The target was a TPM domain-containing protein from a Vulcanimicrobiota bacterium.

Target sequence: MSTPKQHAHLARHIDEHKVRDAIHTAESSTTAKIHVLLGERFGGSTLKHATTLFKRAGLDRSKERNGVLFFVAPHRREFAVVGDAGIHERVGQEFWDRVVAAMSERIKQDDLTAGLVHGIEAAGAQLRQHFPR

Starting nanobody sequence: QVQLQESGGGLVQAGGSLRLSCAASGTIFSFNLMGWYRQAPGKERELVASITSSGITNYADSVKGRFTISRDNAKNTVYLQMNSLKPEDTAVYYCAVTQYERPLVIRINDYWGQGTQVTVSS

Here is the predicted structure of the unmutated complex.
């Protein structure tokens, strides 16, 4: 789905180093695996596409079923956060609300990097509680 | 679509109070984040306060302890109680909404009101 040209274009929208650091920090305290992908040109809903990528990245293969994908569709002005069954079974509405609140403030200011970092931090804090290392 | 209508702005003396309201109409998701942003002349728009449909609040440091955000979910209306107002609070105040679904899809659609002027005189 992503190509080298698409990766270069999408890299202009985020600071990959900061996002990678946020992922490593969040993953240090949880058994959950966090991925971030960006996509530009795809058919169908953003959620359906993100779910397809979730499976291609292998996030649905953990014993605890606790993989999470943050998917960004900048051209559609949408994010999708996809969790495996273990996430949905254990987290309630507060989890999703905290992730949205953390991301939305910075995204409304066109700071995609800060939006992702804050969203990952919020998710990580909740994942630590449900899936501690 | 979503339409937002602010009310309650005006001119007030320093130390005074105002209460802003914002009613949302149209297609409103059960899960949403409503908030207030402000923009003074020559400055960038900044978050003042936000509240989720479940009641989770966030405040800018500059207004903590003076402003209180609340909402009435049945009316899709958000309120901002502004106490101990200072001249530096002078700005156009905008209501905004972010809507989301489960599983989580966050739309970065900017539903903004037209703004209401708040002017605080010394």
């Amino acid at each position: 789905m992503s190509t080298p040209k698409q990766h270069a274009h999408l890299a202009r929208h985020i600071d990959e180093h900061k996002v990678r650091d946020a992922i490593h920090t969040a993953e240090s305290s949880t058994t959950a695996k966090i991925h971030v992908l960006l996509g530009e040109r795809f058919g169908g809903s953003t959620l359906k596409h993100a779910t397809t990528l979730f499976k291609r990245a292998g996030l649905d293969r953990s014993k605890e079923r606790n993989g999470v994908l943050f998917f960004v569709a900048p051209h559609r002005r949408e994010f999708a956060v996809v969790g495996d069954a273990g996430i949905h079974e254990r987290v309630g509405q507060e989890f999703w609300d905290r992730v949205v609140a953390a991301m939305s403030e910075r995204i409304k200011q066109d700071d995609l990097t800060a939006g992702l970092v804050h969203g990952i931090e919020a998710a990580g804090a909740q994942l630590r509680q449900h899936f501690p290392r | 679509q979503v339409q937002l209508q602010e009310s309650g702005g005006g001119l007030v003396q320093a130390g005074g109070s105002l209460r802003l309201s914002c009613a949302a109409s149209g297609t409103i998701f059960s899960f949403n984040l409503m908030g207030w942003y402000r923009q003074a002349p020559g400055k960038e728009r900044e978050l003042v306060a936000s509240i989720t449909s479940s009641g989770i609040t966030n405040y800018a440091d500059s207004v903590k302890g003076r402003f209180t955000i609340s909402r009435d979910n049945a009316k899709n209306t958000v309120y901002l109680q502004m106490n101990s107002l200072k001249p530096e609070d002078t700005a156009v105040y905008y209501c905004a909404v972010t809507q989301y679904e489960r599983p989580l899809v966050i739309r970065i659609n900017d539903y903004w009101g037209q703004g209401t002027q708040v002017t605080v005189s010394s």

All structures and binding effects described here were computed, and only experiments could confirm them.

## Trial 1: T52N

The first substitution, T52N, replaced a CDR2 threonine that rested against target D97. It ranked worse, so the starting design remained the baseline, the best design so far. No reliable binding arrangement was predicted, leaving the new contacts unknown. This position may prefer a compact, β-branched side chain to asparagine's longer amide.

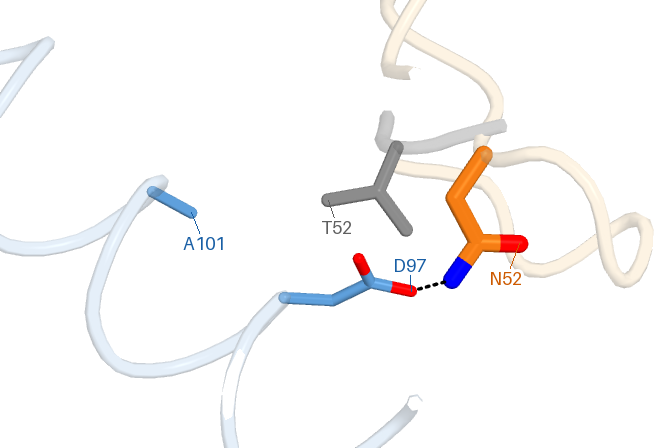
T52N near target D97 and A101, with the old side chain gray, the new one orange and target residues blue. These views use one predicted model apiece and draw its polar contacts as dashes; the text goes by what most predictions agree on, which may be fewer bonds.

## Trial 2: L33F

In CDR1, L33F put an aromatic ring where leucine had touched target A101. The variant ranked far worse and was dropped. Its placement on the target was uncertain, so contacts offered no explanation. Perhaps the larger side chain was hard to accommodate in this particular sequence.

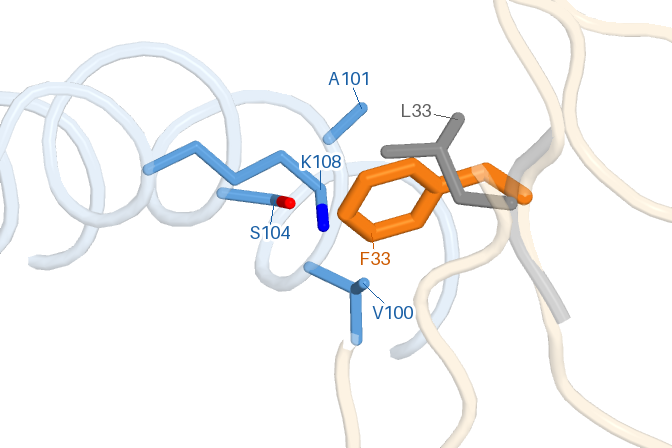
L33F overlaid on the earlier design's pose, near target A101 and S104.

## Trial 3: I108P

I108P altered a CDR3 isoleucine that lay against target R77, E78, F79 and I107 and hydrogen-bonded, backbone to backbone, with R77. This ranked far worse than the baseline, and no dependable complex emerged. Proline lacks a backbone NH and restricts the chain's shape, so it probably disrupted pairing with the target strand.

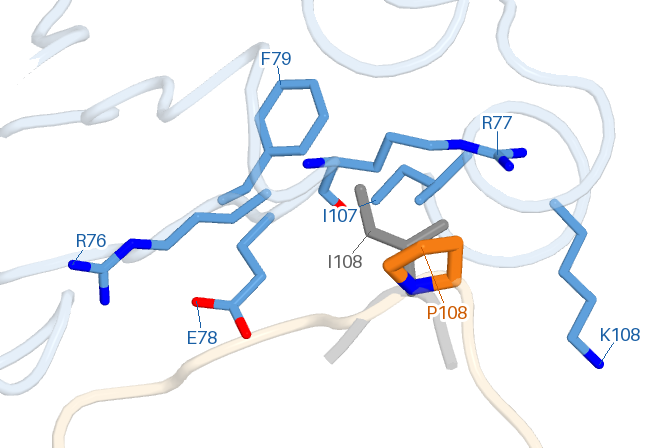
I108P beside target R77, E78, F79 and I107.

## Trial 4: T52V, N109D and D110G

T52V changed the CDR2 residue touching target D97, while N109D and D110G moved a negative charge one position along CDR3. Binder N109 had only grazed target R77 and K108, whereas binder D110 had formed a salt bridge with R77. Together they ranked far better, and all three entered the baseline.

Binder V52 kept the D97 contact, with threonine's branched shape but no hydroxyl. D109 now lay against target R77 and took over the salt bridge, while G110 just brushed target K108. The acid may have met the arginine more comfortably from position 109, helped by glycine's flexibility, but no substitution could be credited alone.

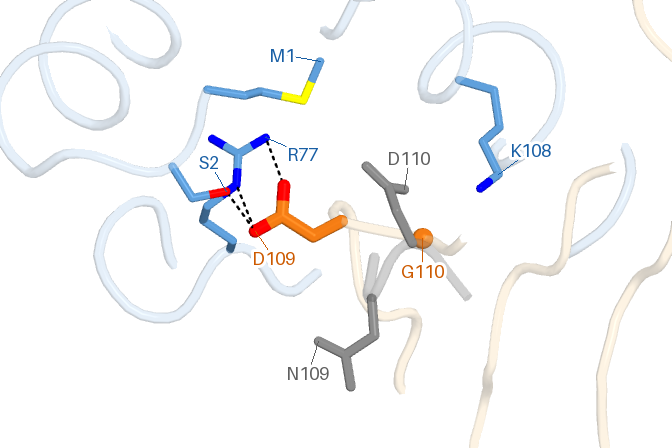
N109D and D110G near target R77 and K108.

## Trial 5: P103L, I106L and R107G

P103L, I106L and R107G all fell in CDR3. Binder P103 had touched target L47, and R107 target E78. Binder I106 had paired its backbone with target F79 and contacted V100 and M103 on the target helix.

The combination ranked far worse and was discarded, with no trustworthy model of the complex. Removing a proline and adding a glycine may have loosened the loop, and leucine favors a strand less than isoleucine does.

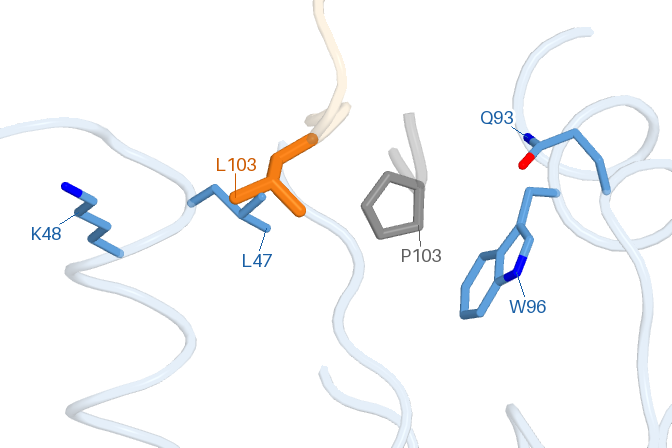
P103L superimposed on the earlier design's pose, near target L47 and W96.

## Trial 6: S50N

S50N replaced a CDR2 serine that hydrogen-bonded to target E105. The design ranked worse, so serine stayed.

Asparagine lost that bond and only skimmed target A101 and E105. Contacts with target S104 also shifted: binder L33 gained one, Y37 bonded to its backbone, and T98 no longer rested against it. The short hydroxyl probably met the glutamate at a geometry the amide could not match.

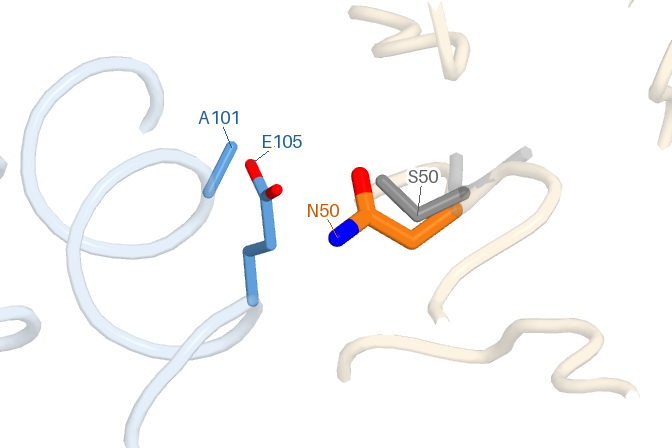
S50N beside target A101 and E105.

## Trial 7: L33T, Y100I and R107K

This trial combined L33T in CDR1 with Y100I and R107K in CDR3. The leucine had touched target A101 and the arginine target E78, while the tyrosine had leaned on target V100 and hydrogen-bonded to target D97.

Ranking far worse, the variant left the baseline unchanged. It could not be placed reliably. Lysine preserved the charge, so reduced coverage of the helix by threonine and isoleucine was a plausible cause, though not an isolated one.

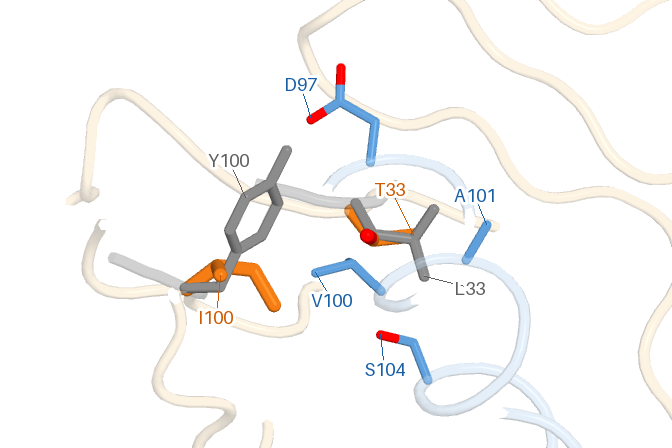
Y100I and L33T near target D97, V100 and A101.

## Trial 8: N32F

N32F replaced a CDR1 asparagine that had no persistent contact with the target. It ranked far worse and was not kept. Phenylalanine made no lasting contact either, so the interface did not explain the result. Asparagine may have supported the loop's own shape.

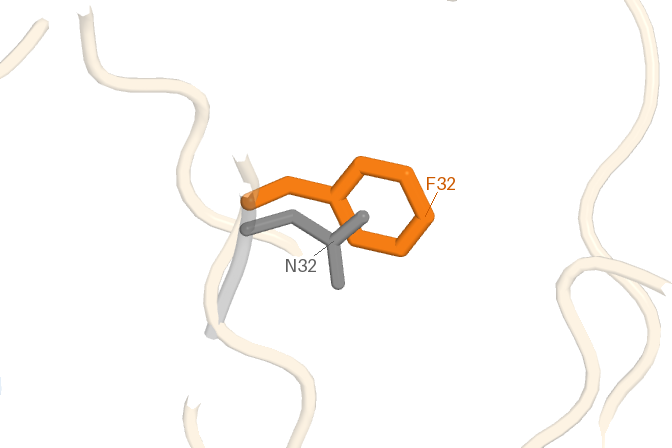
N32F, with no target residue close enough to be drawn.

## Trial 9: L33F

L33F was tried again, now on the baseline carrying V52, D109 and G110, where leucine still touched target A101. This time it ranked better and joined the baseline.

The ring spanned target A101, S104 and E105. Binder Y37 gained a hydrogen bond to the E105 backbone and V52 gained contact with A101, although Y100 lost its bond to target D97. The small alanine and serine probably left room for a broad ring on the helix. The contrast with trial 2 suggested that using this room depended on one or more of the trial 4 substitutions.

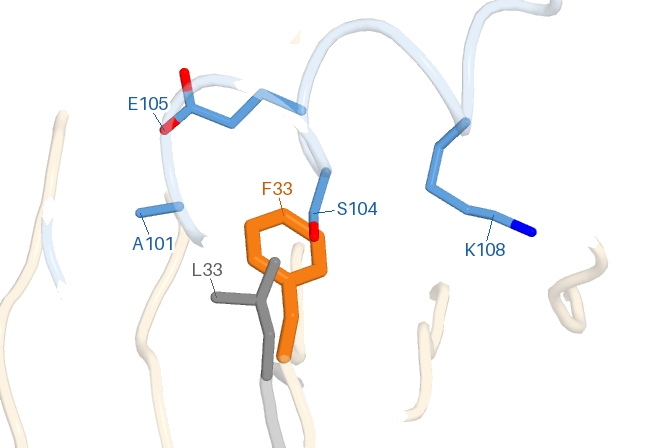
L33F beside target A101, S104 and E105.

## Trial 10: I106V

I106V shortened by one carbon the CDR3 residue that paired with the backbone of target F79 and touched target V100 and M103. The result ranked worse, and isoleucine was retained.

Valine preserved the backbone bond and the V100 contact but no longer reached M103, and binder V52 lost contact with target D97. Isoleucine's extra carbon probably helped fill a hydrophobic space between the target's strand and helix.

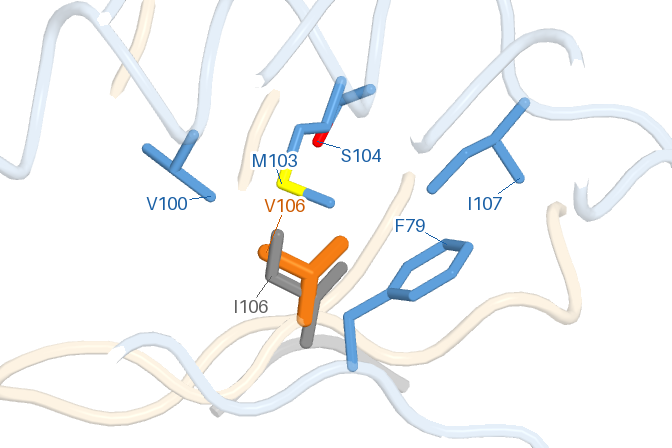
I106V among target F79, V100 and M103.

## Trial 11: S54R, V97I and R107Y

S54R in CDR2 came with V97I and R107Y in CDR3. The serine had hydrogen-bonded to target D97, the valine had scarcely reached target K108, and the arginine had formed a salt bridge with target E78.

The baseline held, as this set ranked far worse. No convincing complex was predicted. Tyrosine could not supply the charge pair, and arginine may have been too long at position 54, but their effects were not separated from that of V97I.

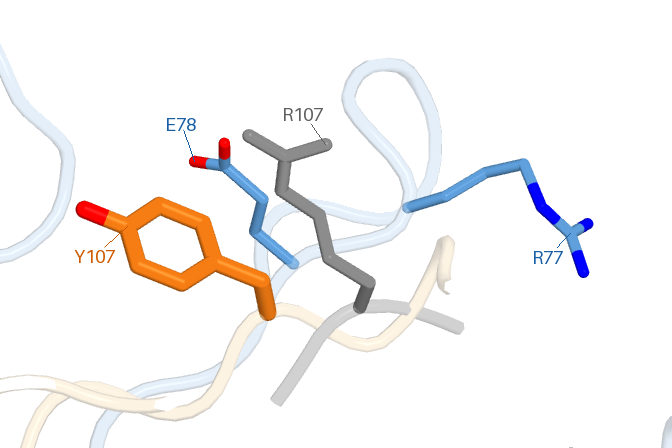
R107Y near target R77 and E78.

## Trial 12: R102G, I106V and I108N

CDR3 received R102G, I106V and I108N. Binder R102 had touched target Q93 and formed a salt bridge with target D97. Both isoleucines had paired with the target strand, with I106 contacting target V100 and M103, and I108 contacting target L10, R77, E78 and F79.

This variant ranked far worse and was set aside, its binding geometry unresolved. I106V had already been unfavorable alone, and losing a charge pair while placing a polar amide near hydrophobic residues probably added to the cost.

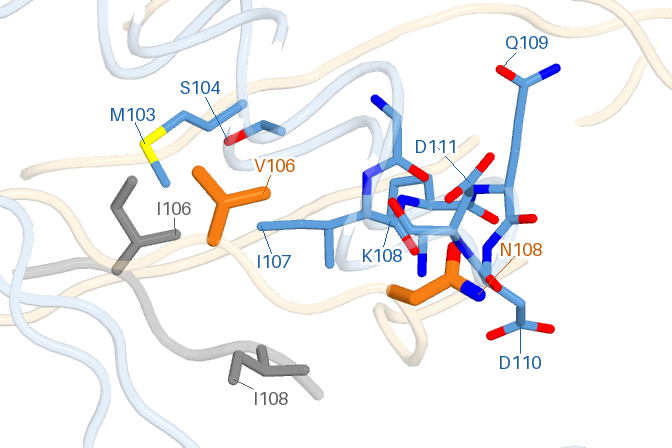
I106V and I108N overlaid on the earlier design's pose, near target M103, S104 and I107.

## Trial 13: V52R, S54H and R102Q

V52R and S54H in CDR2 and R102Q in CDR3 changed three partners of target D97, which had provided a close contact, a hydrogen bond and a salt bridge, respectively. The valine had also touched target A101, and the arginine target Q93.

The three ranked far worse together and were not carried forward. Their new contacts could not be established. Bulkier CDR2 residues may have crowded the helix, while glutamine removed the charge at position 102.

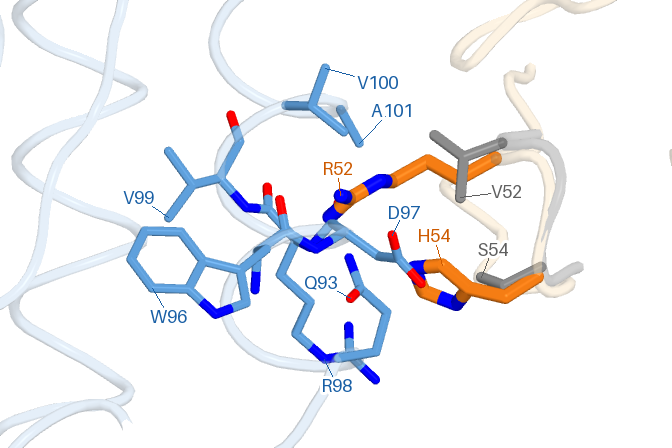
V52R and S54H superimposed on the earlier design's pose, near target D97, R98 and A101.

## Trial 14: F33L, Y100H and V105L

F33L restored the CDR1 leucine, alongside Y100H and V105L in CDR3. The phenylalanine had covered target A101, S104 and E105, the tyrosine target V100, and the valine target L47 and E78.

Against the baseline, which stayed, this ranked far worse. The prediction settled on no reliable arrangement. F33L undid an earlier gain, but the smaller histidine ring or the loss of β-branching at position 105 could also have contributed.

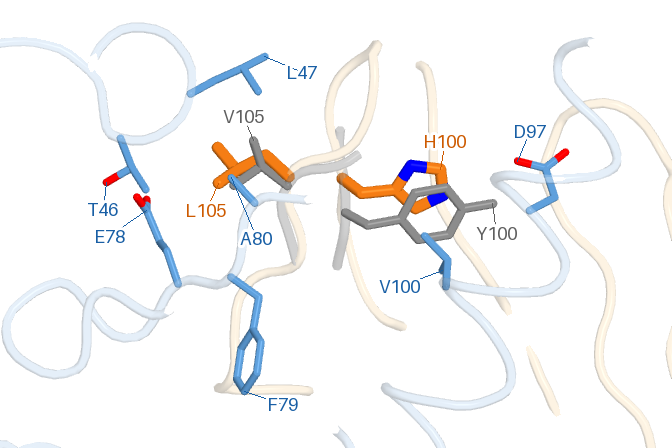
V105L and Y100H near target L47, E78 and V100.

## Trial 15: I106V, I108N and D109N

I106V, I108N and D109N altered the CDR3 stretch along the target strand. The isoleucines had made backbone bonds to target F79 and R77 and buried their side chains against the target, while the aspartate had formed a salt bridge with R77.

The design ranked far worse and was dropped. With no dependable complex to inspect, a likely explanation was reduced hydrophobic contact combined with loss of the charge facing target R77.

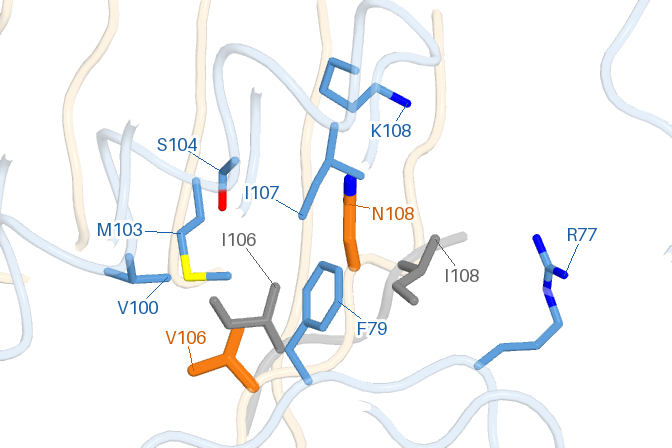
I106V and I108N overlaid on the earlier design's pose, near target R77, F79 and M103.

## What the predictions favored

The best design overall came from trial 9. It carried L33F, T52V, N109D and D110G, ranked far better than the start, and had a confidently predicted interface.

Final nanobody sequence: QVQLQESGGGLVQAGGSLRLSCAASGTIFSFNFMGWYRQAPGKERELVASIVSSGITNYADSVKGRFTISRDNAKNTVYLQMNSLKPEDTAVYYCAVTQYERPLVIRIDGYWGQGTQVTVSS

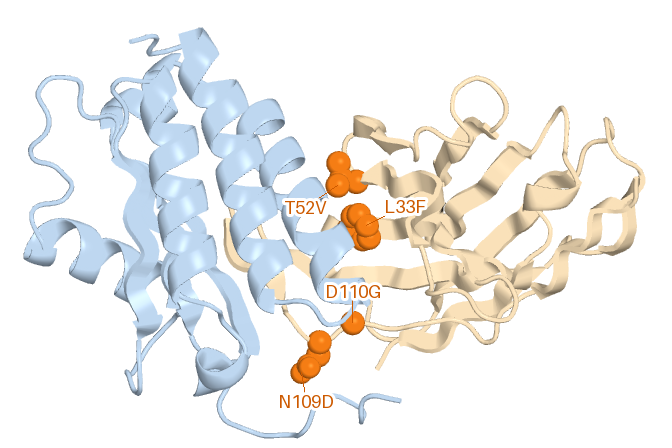
The whole final complex, with the target pale blue, the binder pale orange and side chains that differ from the start as orange spheres.

Along the target strand from R77 to V81, the predictions favored backbone pairing through binder L104, I106 and I108. These positions carried hydrophobic side chains, with isoleucine preferred over valine at 106. Complementary charges surrounded them: binder R102 faced target D97, R107 faced target E78, and D109 faced target R77, although none of these pairs was tested alone.

Along the target helix, the predictions favored a compact branched residue at binder position 52, serine at 50 for target E105 and, given the trial 4 substitutions, phenylalanine at 33. Binder S54, I56, N58 and Y100 also contacted this helix, while framework Y37 and W112 met target K108.

The predictions argued against proline at binder position 108, asparagine at 50 or 52, and phenylalanine at 32. They also disfavored combinations that removed CDR3 charges, made position 108 polar or put bulky CDR2 residues beside target D97.